The target is a Rieske domain-containing protein from Thermodesulfobacteriota.

Target sequence: MPKNIKQKKQKKRKNPDLNRRRLLGGSGKGIWYLALLGIFYPLLRFVNFAIPKKPRKVRVETDIPPGGFYIGADFVVFANAKKVWAVSRTCTHLGCKLAYNETKRELICPCHHSIFSKAGKRLAGPAKLDLPRYKVNKTANKPGYVVII

Starting antibody Fv, numbered sequentially along each chain: VH: EVQLQESGPSLVKPSQTLSLTCSVTGDSDSKYSWSWIRKFPGNKLEYMGYILGKEHTFYHPSLKSRISITRDTSKNQYYLQLNSVTTEDTATYYCAREPLDYWGQGTSVTVSS VL: DIVLTQSPATLSVTPGDSVSLSCRASQSIASTLHWYQQKSHESPRLLIKYASTRLSGIPSRFSGSGSGTDFTLSINSVETEDFGMYFCQQVALLPTTFGGGTKLEIK

Predicted complex (target, then binder):
């Protein structure tokens, strides 16, 4: 088992010349700071990674007729006569991208077959949460929309 | 490690029912969807449908009146049944695991009188 | 249904050439496109999922790019084992559909 390897590492490097260590003592603060960065950098990355992402705006550069849809990377935009809205395409079970079934007007996960309505409501399958819904704003002087995630 | 193998007749007469079996060995899990795909002469691929669990199916709309996909979980087997075949159903038939990362070897089926 | 149009239908190349295969969707599918290789007398093999994510075990000479309606599979320095058919597939709208394929053959 590899445990025995650790015990032997110090033999080759047996206590190095203490004079060399003392000669490097003036630069030891720099090494200390680099070591602290090495310890805390993963923690700082973890904290920053865990911070909720700020809302972002995604442009959809085409108009959607009533009854139509647009498939984006992270959402589907739906339209009817009165409104335009978006739902997440990321399954709330394990994160697979949802396919749209236009005939049944449902979003379906190809991985484990969670089913959601066009409004994002969970209808069936192993997912337990509804899909997030996103605000959709019409762009004022050009085709399309802005989806606020 | 997952292996799929199609089996069934290589020749079927028009108007008969084509029945194929997909046998799965290795790591098979009831949480996966299992699908049938066929390749026509001329290299056109058509996704026929899938089954998840015992009862959740999807069928290609053009086949919906003729197709049935079922499974026997105790045997790790999946079945394709295609009724009322014509010469246009001549193809190589594949079973696969979603998201189509494992495929069987395929079985060639000719529909001819 | 979403129609996928692959071009060219045939590419004739010498080993060592670099090639690009095109797949165009009839409507936006975002990045929900997969690429398959099928060699003679073999079943299809998934190479690239979600337009650009190479599966484990696939050589790095294969890469995918594109989103929306226009997608490209690139093979950098074709090897003799790469000859065969290449298909794209969309998994954004049911029924899922395949392109007509590009045959990569030796010149």
């Amino acid at each position: 088992m590899p445990k025995n390897i650790k015990q032997k590492k110090q033999k080759k490097r047996k206590n190095p010349d203490l004079n060399r260590r003392r000669l490097l003592g003036g630069s030891g603060k720099g090494i200390w700071y680099l070591a602290l960065l090495g310890i805390f950098y993963p923690l700082l990355r973890f904290v920053n990674f865990a911070i909720p992402k700020k809302p972002r705006k995604v442009r959809v550069e085409t108009d959607i007729p009533p009854g139509g849809f647009y498939i984006g990377a992270d959402f589907v935009v739906f339209a009817n006569a009165k409104k335009v809205w978006a739902v997440s395409r990321t399954c709330t079970h394990l994160g697979c991208k949802l396919a749209y079934n236009e005939t049944k007007r449902e979003l379906i996960c190809p991985c484990h077959h969670s089913i959601f309505s066009k409004a994002g409501k969970r209808l069936a399958g192993p997912a337990k949460l509804d899909l997030p819904r996103y605000k959709v704003n019409k762009t004022a002087n050009k085709p399309g929309y802005v989806v606020i995630i | 490690e997952v292996q799929l193998q199609e089996s069934g007749p290589s020749l079927v007469k028009p108007s008969q029912t084509l029945s194929l079996t997909c046998s799965v060995t290795g790591d098979s899990d009831s949480k996966y969807s299992w699908s049938w795909i066929r390749k026509f002469p001329g290299n056109k691929l058509e996704y026929m449908g899938y089954i998840l669990g015992k009862e959740h199916t999807f069928y290609h709309p053009s086949l919906k009146s003729r197709i049935s996909i079922t499974r026997d979980t105790s045997k790790n087997q999946y079945y394709l049944q295609l009724n009322s075949v014509t010469t246009e159903d001549t193809a190589t038939y594949y079973c696969a695991r979603e998201p189509l990362d494992y495929w069987g070897q395929g079985t060639s089926v000719t529909v001819s009188s | 249904d979403i129609v996928l149009t692959q071009s060219p239908a045939t590419l004739s190349v010498t080993p060592g050439d670099s090639v690009s295969l095109s797949c165009r969707a009839s409507q936006s599918i975002a990045s929900t496109l997969h690429w398959y290789q099928q060699k003679s007398h073999e079943s299809p093999r998934l190479l690239i999922k979600y337009a650009s994510t190479r599966l484990s075990g696939i050589p790095s000479r294969f890469s995918g790019s594109g989103s929306g309606t226009d997608f490209t599979l690139s093979i950098n320095s074709v090897e003799t084992e790469d000859f065969g058919m290449y298909f794209c597939q969309q998994v954004a709208l049911l029924p899922t559909t395949f392109g007509g394929g590009t045959k990569l053959e030796i010149k």

All structures and binding changes here are computed predictions, not experimental observations.

## Step 1: heavy 52, light 32

Lysine goes in place of heavy Leu52, which rests against target His113, and tryptophan in place of light Thr32, which hydrogen-bonds to target Arg89. Computed binding goes down sharply, and both are dropped. No reliable structure emerges, so a crowded tryptophan or a poorly accommodated charge can only be suspected.

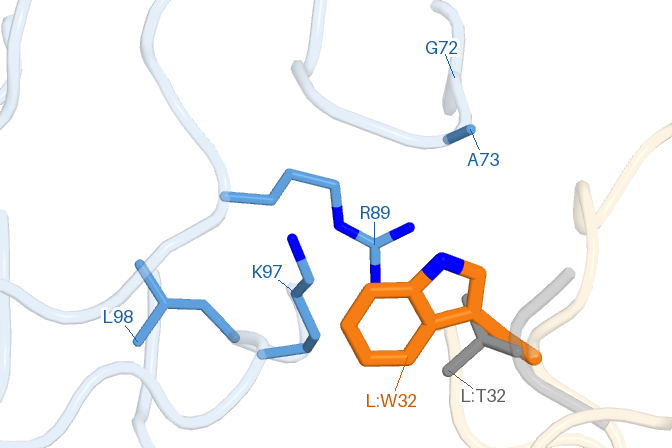
Tryptophan (orange) in place of light Thr32 (gray), with target residues in blue, including Arg89 and Lys97. Dashes in these pictures mark polar contacts in a single prediction; only those that persist from model to model count as bonds in the text.

## Step 2: light 32 and 96

Serine goes in place of both light Thr32, the partner of target Arg89, and light Thr96, which has no lasting target contact. Predicted binding is about the same, and the starting design stays. Light Ser32 keeps the hydrogen bond, suggesting that threonine's methyl group is dispensable. Light Leu94 loses contact with target Ala99.

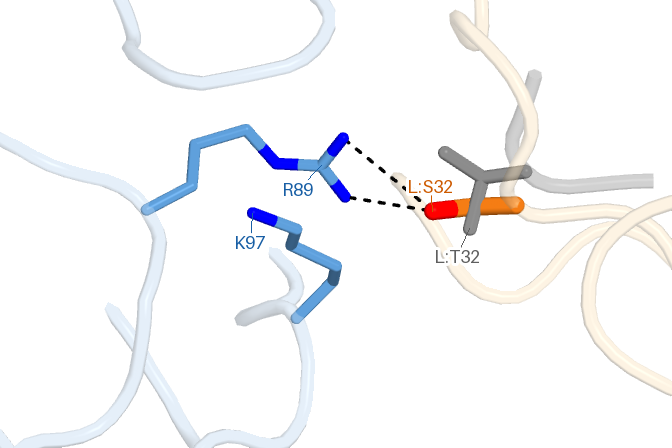
Serine in place of light Thr32, with target Arg89 and Lys97.

## Step 3: heavy 31 and 33

This step puts arginine in place of heavy Lys31, which grazes target His112, and lysine in place of heavy Ser33, which touches and hydrogen-bonds to target His113. The variant is predicted to bind far more weakly and is set aside. Its placement is uncertain; a long lysine may not fit where serine sits.

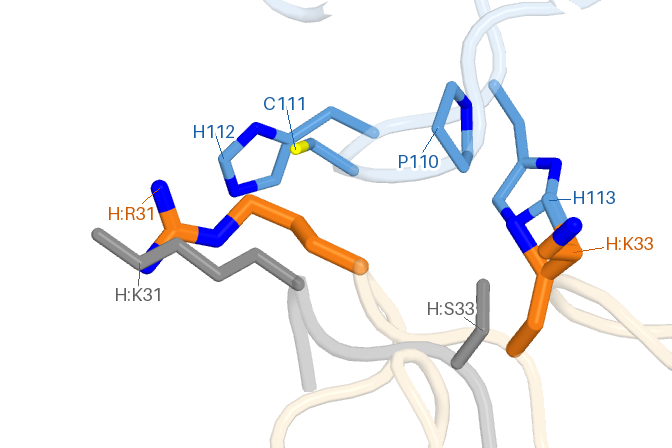
Lysine in place of heavy Ser33 and arginine in place of heavy Lys31, with target Pro110 through His113.

## Step 4: heavy 50, light 32

Histidine is tried in place of heavy Tyr50, which lies against target His113, with asparagine in place of light Thr32, the partner of target Arg89. Predicted binding is weaker, and neither is kept. The bond to target Arg89 survives and light Leu93 gains contact with target Ile71, but heavy His50 has no steady contact. Losing that ring packing is the likely cost.

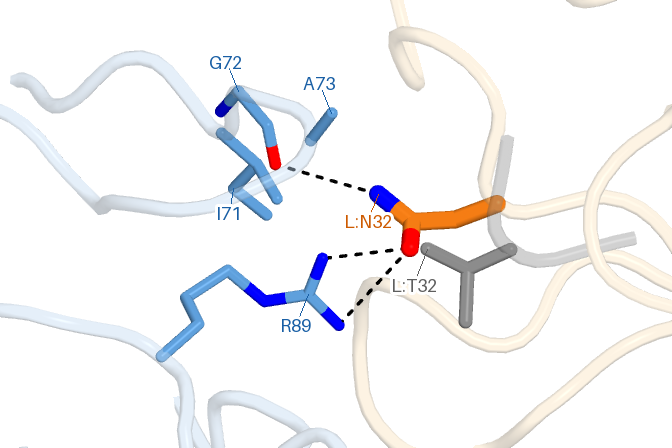
Asparagine in place of light Thr32, with target Ile71 through Ala73 and Arg89.

## Step 5: heavy 52, light 30

The mutations are tyrosine in place of heavy Leu52, beside target His113, and lysine in place of light Ala30, which nestles against target Gly72 and Ala73. The pair is far inferior by the score and is discarded. The complex cannot be modelled with confidence; either larger side chain might crowd the target.

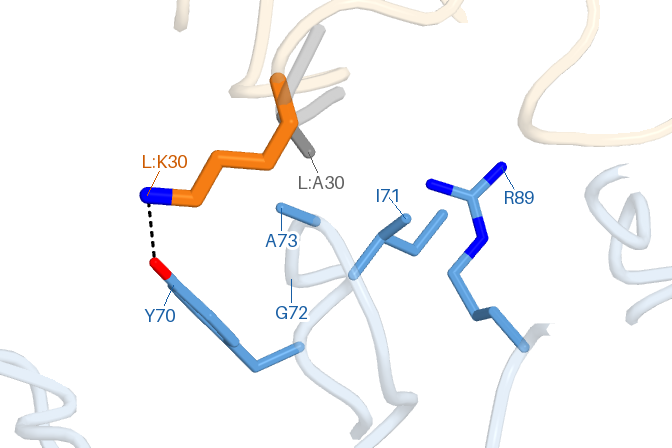
Lysine in place of light Ala30, with target Tyr70 through Ala73 and Arg89.

## Step 6: heavy 50, light 93

Tryptophan goes in place of heavy Tyr50, against target His113, and valine in place of light Leu93, which contacts target Phe69 and Tyr100. Computed binding goes up, making this the best design so far. Heavy Trp50 still meets target His113, while light Val93 keeps target Phe69 and trades Tyr100 for Ile71. Light Tyr50 leaves target Lys97. Compact valine may suit this hydrophobic strand surface, though either mutation could supply the gain.

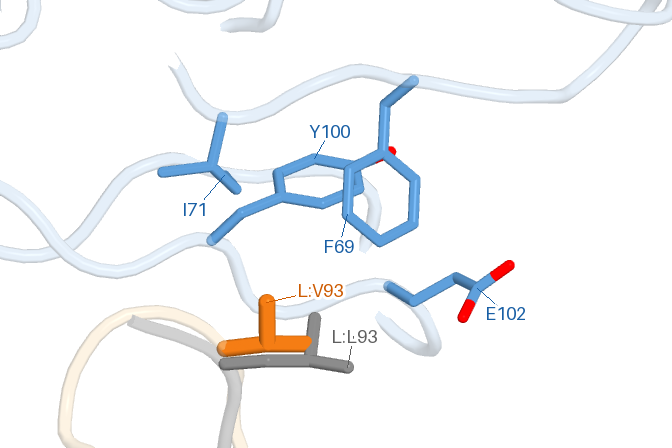
Valine in place of light Leu93, with target Phe69, Ile71 and Tyr100.

## Step 7: light 29 and 93

Leucine is tried in place of light Ile29, which brushes target Ile71 and Arg89, with alanine in place of light Val93, which covers target Phe69 and Ile71. The pair is computed to be unfavorable and is dropped. Light Leu29 stays peripheral, light Ala93 only skims target Ala99 and Tyr100, and light Leu94 loses target Ala99. Alanine is probably too short to fill the hydrophobic patch.

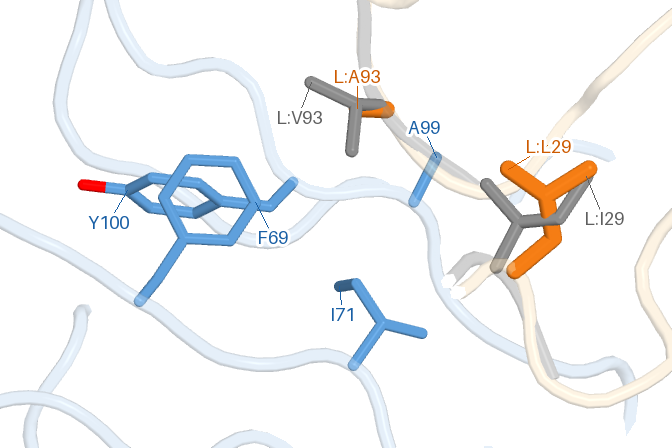
Alanine in place of light Val93 and leucine in place of light Ile29, with target Phe69, Ile71, Ala99 and Tyr100.

## Step 8: light 28 and 92

Asparagine goes in place of light Ser28, which touches target Tyr70 and hydrogen-bonds to the Ile71 backbone. Glutamate goes in place of light Ala92, which touches target Ile71 and shares a backbone hydrogen bond with Tyr100. Predicted binding is far weaker, so neither carries forward. No trustworthy arrangement results; burying glutamate's charge beside target Ile71 is one plausible cause.

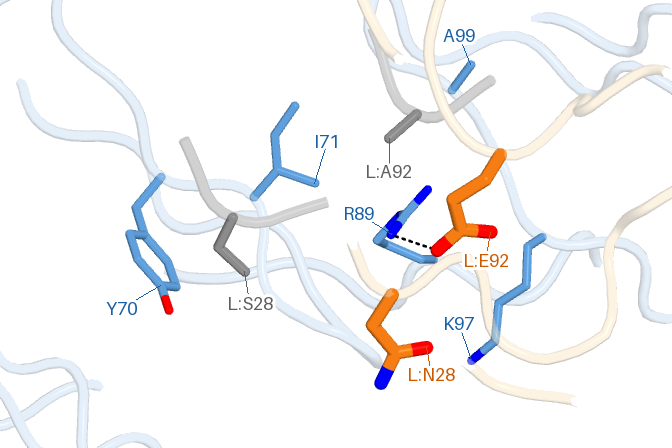
Glutamate in place of light Ala92 and asparagine in place of light Ser28, with target Tyr70, Ile71 and Arg89.

## Step 9: heavy 52, light 32

This step puts aspartate in place of heavy Leu52, against target His113, and serine in place of light Thr32, bonded to target Arg89. The variant is predicted to bind more tightly and becomes the best design so far. Both contacts persist, and heavy Asp52 adds a hydrogen bond to target His113. That bond may help, since the serine appears neutral in step 2, but neither mutation is tested alone.

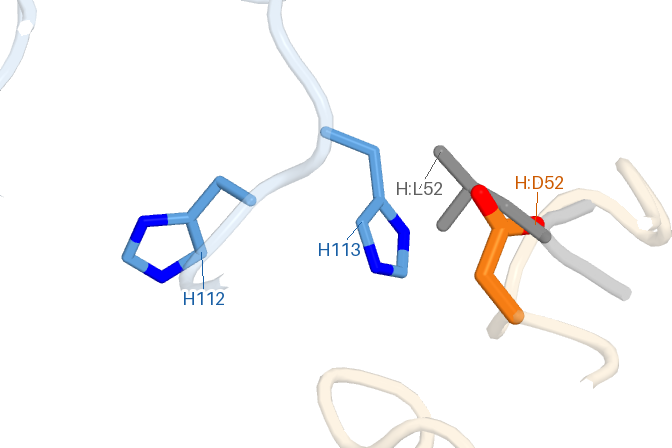
Aspartate in place of heavy Leu52, with target His112 and His113.

## Step 10: heavy 50, light 93

Tyrosine returns in place of heavy Trp50, beside target His113, and leucine in place of light Val93, beside target Phe69 and Ile71. Computed binding goes down, and the step 9 design stays. Light Leu93 swaps target Ile71 for Tyr100, and heavy Asp52 loses its hydrogen bond. These changes apparently outweigh contacts gained by heavy Glu98 with target His113 and light Tyr50 with target Lys97.

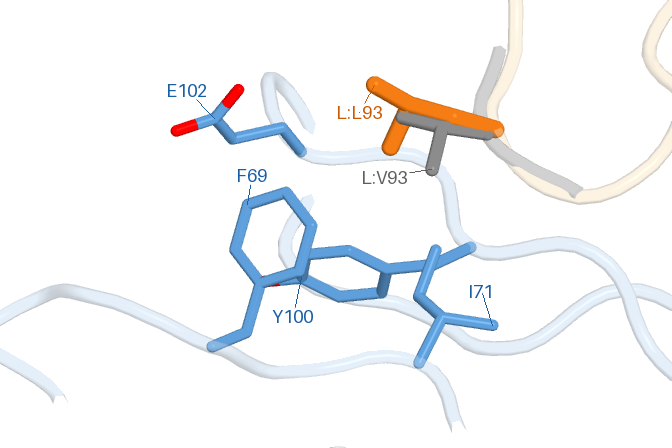
Leucine in place of light Val93, with target Phe69, Ile71 and Tyr100.

## Step 11: heavy 52, light 28

Serine goes in place of heavy Asp52, bonded to target His113, and tryptophan in place of light Ser28, which meets target Tyr70 and the Ile71 backbone. Predicted binding is essentially unchanged, and neither is adopted. Heavy Ser52 hardly reaches target His113, but heavy Ser33, Trp50 and Glu98 gain interactions with it. Light Trp28 packs against and hydrogen-bonds to target Tyr70 but lacks the backbone bond, and light Gln27 leaves target Phe69. Gains and losses seem to cancel.

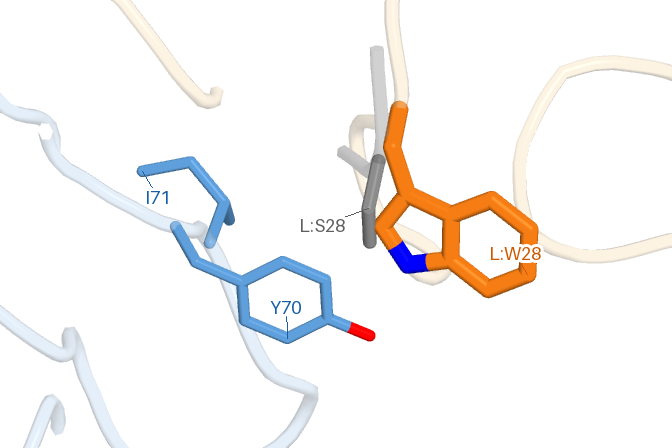
Tryptophan in place of light Ser28, with target Tyr70 and Ile71.

## Step 12: light 30 and 92

Aspartate is tried in place of both light Ala30, against target Gly72 and Ala73, and light Ala92, which meets target Ile71 and the Tyr100 backbone. The pair is computed to be strongly unfavorable and is discarded. There is no dependable structure to inspect, but one or both alanine sites may lack room for a charged group.

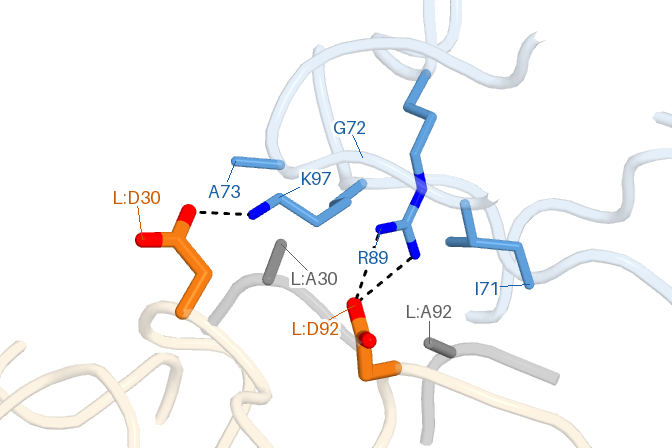
Aspartate in place of light Ala92 and Ala30, with target Ile71 through Ala73, Arg89 and Lys97.

## Step 13: heavy 33, light 94

Threonine goes in place of heavy Ser33, bonded to target His113, and glutamate in place of light Leu94, which contacts target Ala99, Asn101 and Ile108 and pairs with the Tyr100 backbone. The variant is inferior by the score and is dropped. Heavy Thr33 keeps its bond and adds packing. Light Glu94 retains the backbone pairing and hydrogen-bonds to target Asn101, but gives up Ala99 and Ile108, a hydrophobic loss that probably dominates.

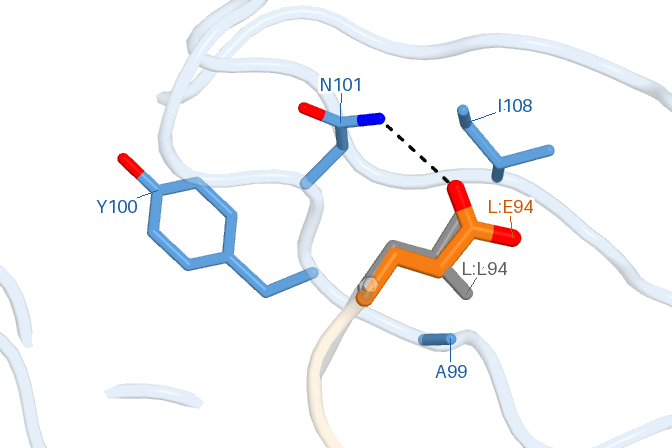
Glutamate in place of light Leu94, with target Ala99 through Asn101 and Ile108.

## Step 14: heavy 50 and 52

Tyrosine goes in place of heavy Trp50 and histidine in place of heavy Asp52. Both old residues touch target His113, the aspartate also by a hydrogen bond. Predicted binding is stronger, giving a new best design so far. Heavy Tyr50 now supplies a hydrogen bond and, with heavy His52 and His56, packs around target His113. This cluster of rings may explain the gain; given step 10, tyrosine's value probably depends on its surroundings.

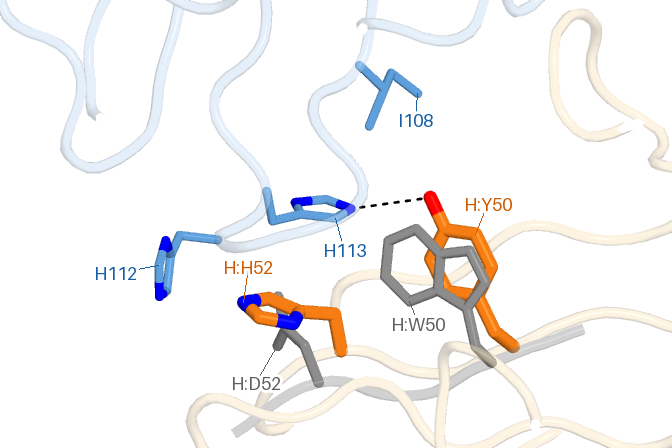
Tyrosine in place of heavy Trp50 and histidine in place of heavy Asp52, with target Ile108, His112 and His113.

## Step 15: heavy 58, light 29

Arginine goes in place of heavy Phe58, which leans on target Asn101, and leucine in place of light Ile29, which grazes target Ile71 and Arg89. The variant is predicted to bind more weakly and is not kept. Heavy Arg58 leaves target Asn101, touches Lys104 and forms a salt bridge with Glu106. Light Leu29 stays marginal, while light Leu94 gains target Ala99 and Ile108. Heavy Lys64 now lies near target Lys104, so repulsion and lost ring packing may outweigh the gains.

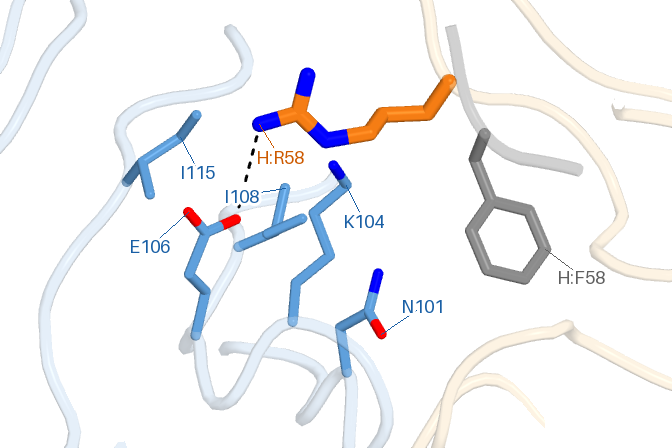
Arginine in place of heavy Phe58, with target Asn101, Lys104 and Glu106.

## The final design

The best design overall comes from step 14 and is predicted to bind far more tightly than the start, with a confidently modelled interface. It carries histidine in place of heavy Leu52, serine in place of light Thr32 and valine in place of light Leu93.

Final sequence: VH: EVQLQESGPSLVKPSQTLSLTCSVTGDSDSKYSWSWIRKFPGNKLEYMGYIHGKEHTFYHPSLKSRISITRDTSKNQYYLQLNSVTTEDTATYYCAREPLDYWGQGTSVTVSS VL: DIVLTQSPATLSVTPGDSVSLSCRASQSIASSLHWYQQKSHESPRLLIKYASTRLSGIPSRFSGSGSGTDFTLSINSVETEDFGMYFCQQVAVLPTTFGGGTKLEIK

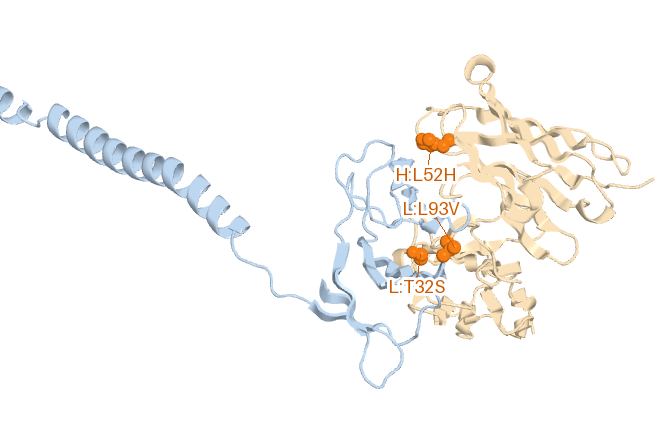
The final complex, with the target pale blue, the binder pale orange and side chains that differ from the start as orange spheres.

## What the predictions favor

On the heavy chain, the predictions favor surrounding target His113 with rings and a hydrogen bond, through Tyr50, His52 and His56, while heavy Phe58 rests on target Asn101.

On the light chain, they favor Ala92, Val93 and Leu94 along the target's strands. Positions 92 and 94 pair with the backbone of target Tyr100, and valine covers target Phe69 and Ile71. Small residues suit light 30, against target Gly72 and Ala73, and light 32, whose hydroxyl reaches target Arg89. Light 28, beside target Tyr70, appears to tolerate bulk.

Because the mutations come in pairs, the cautions are inferences: avoid charge at light 30, 92 and 94, lysine at heavy 33 or 52, tryptophan at light 32, alanine at light 93 and arginine at heavy 58.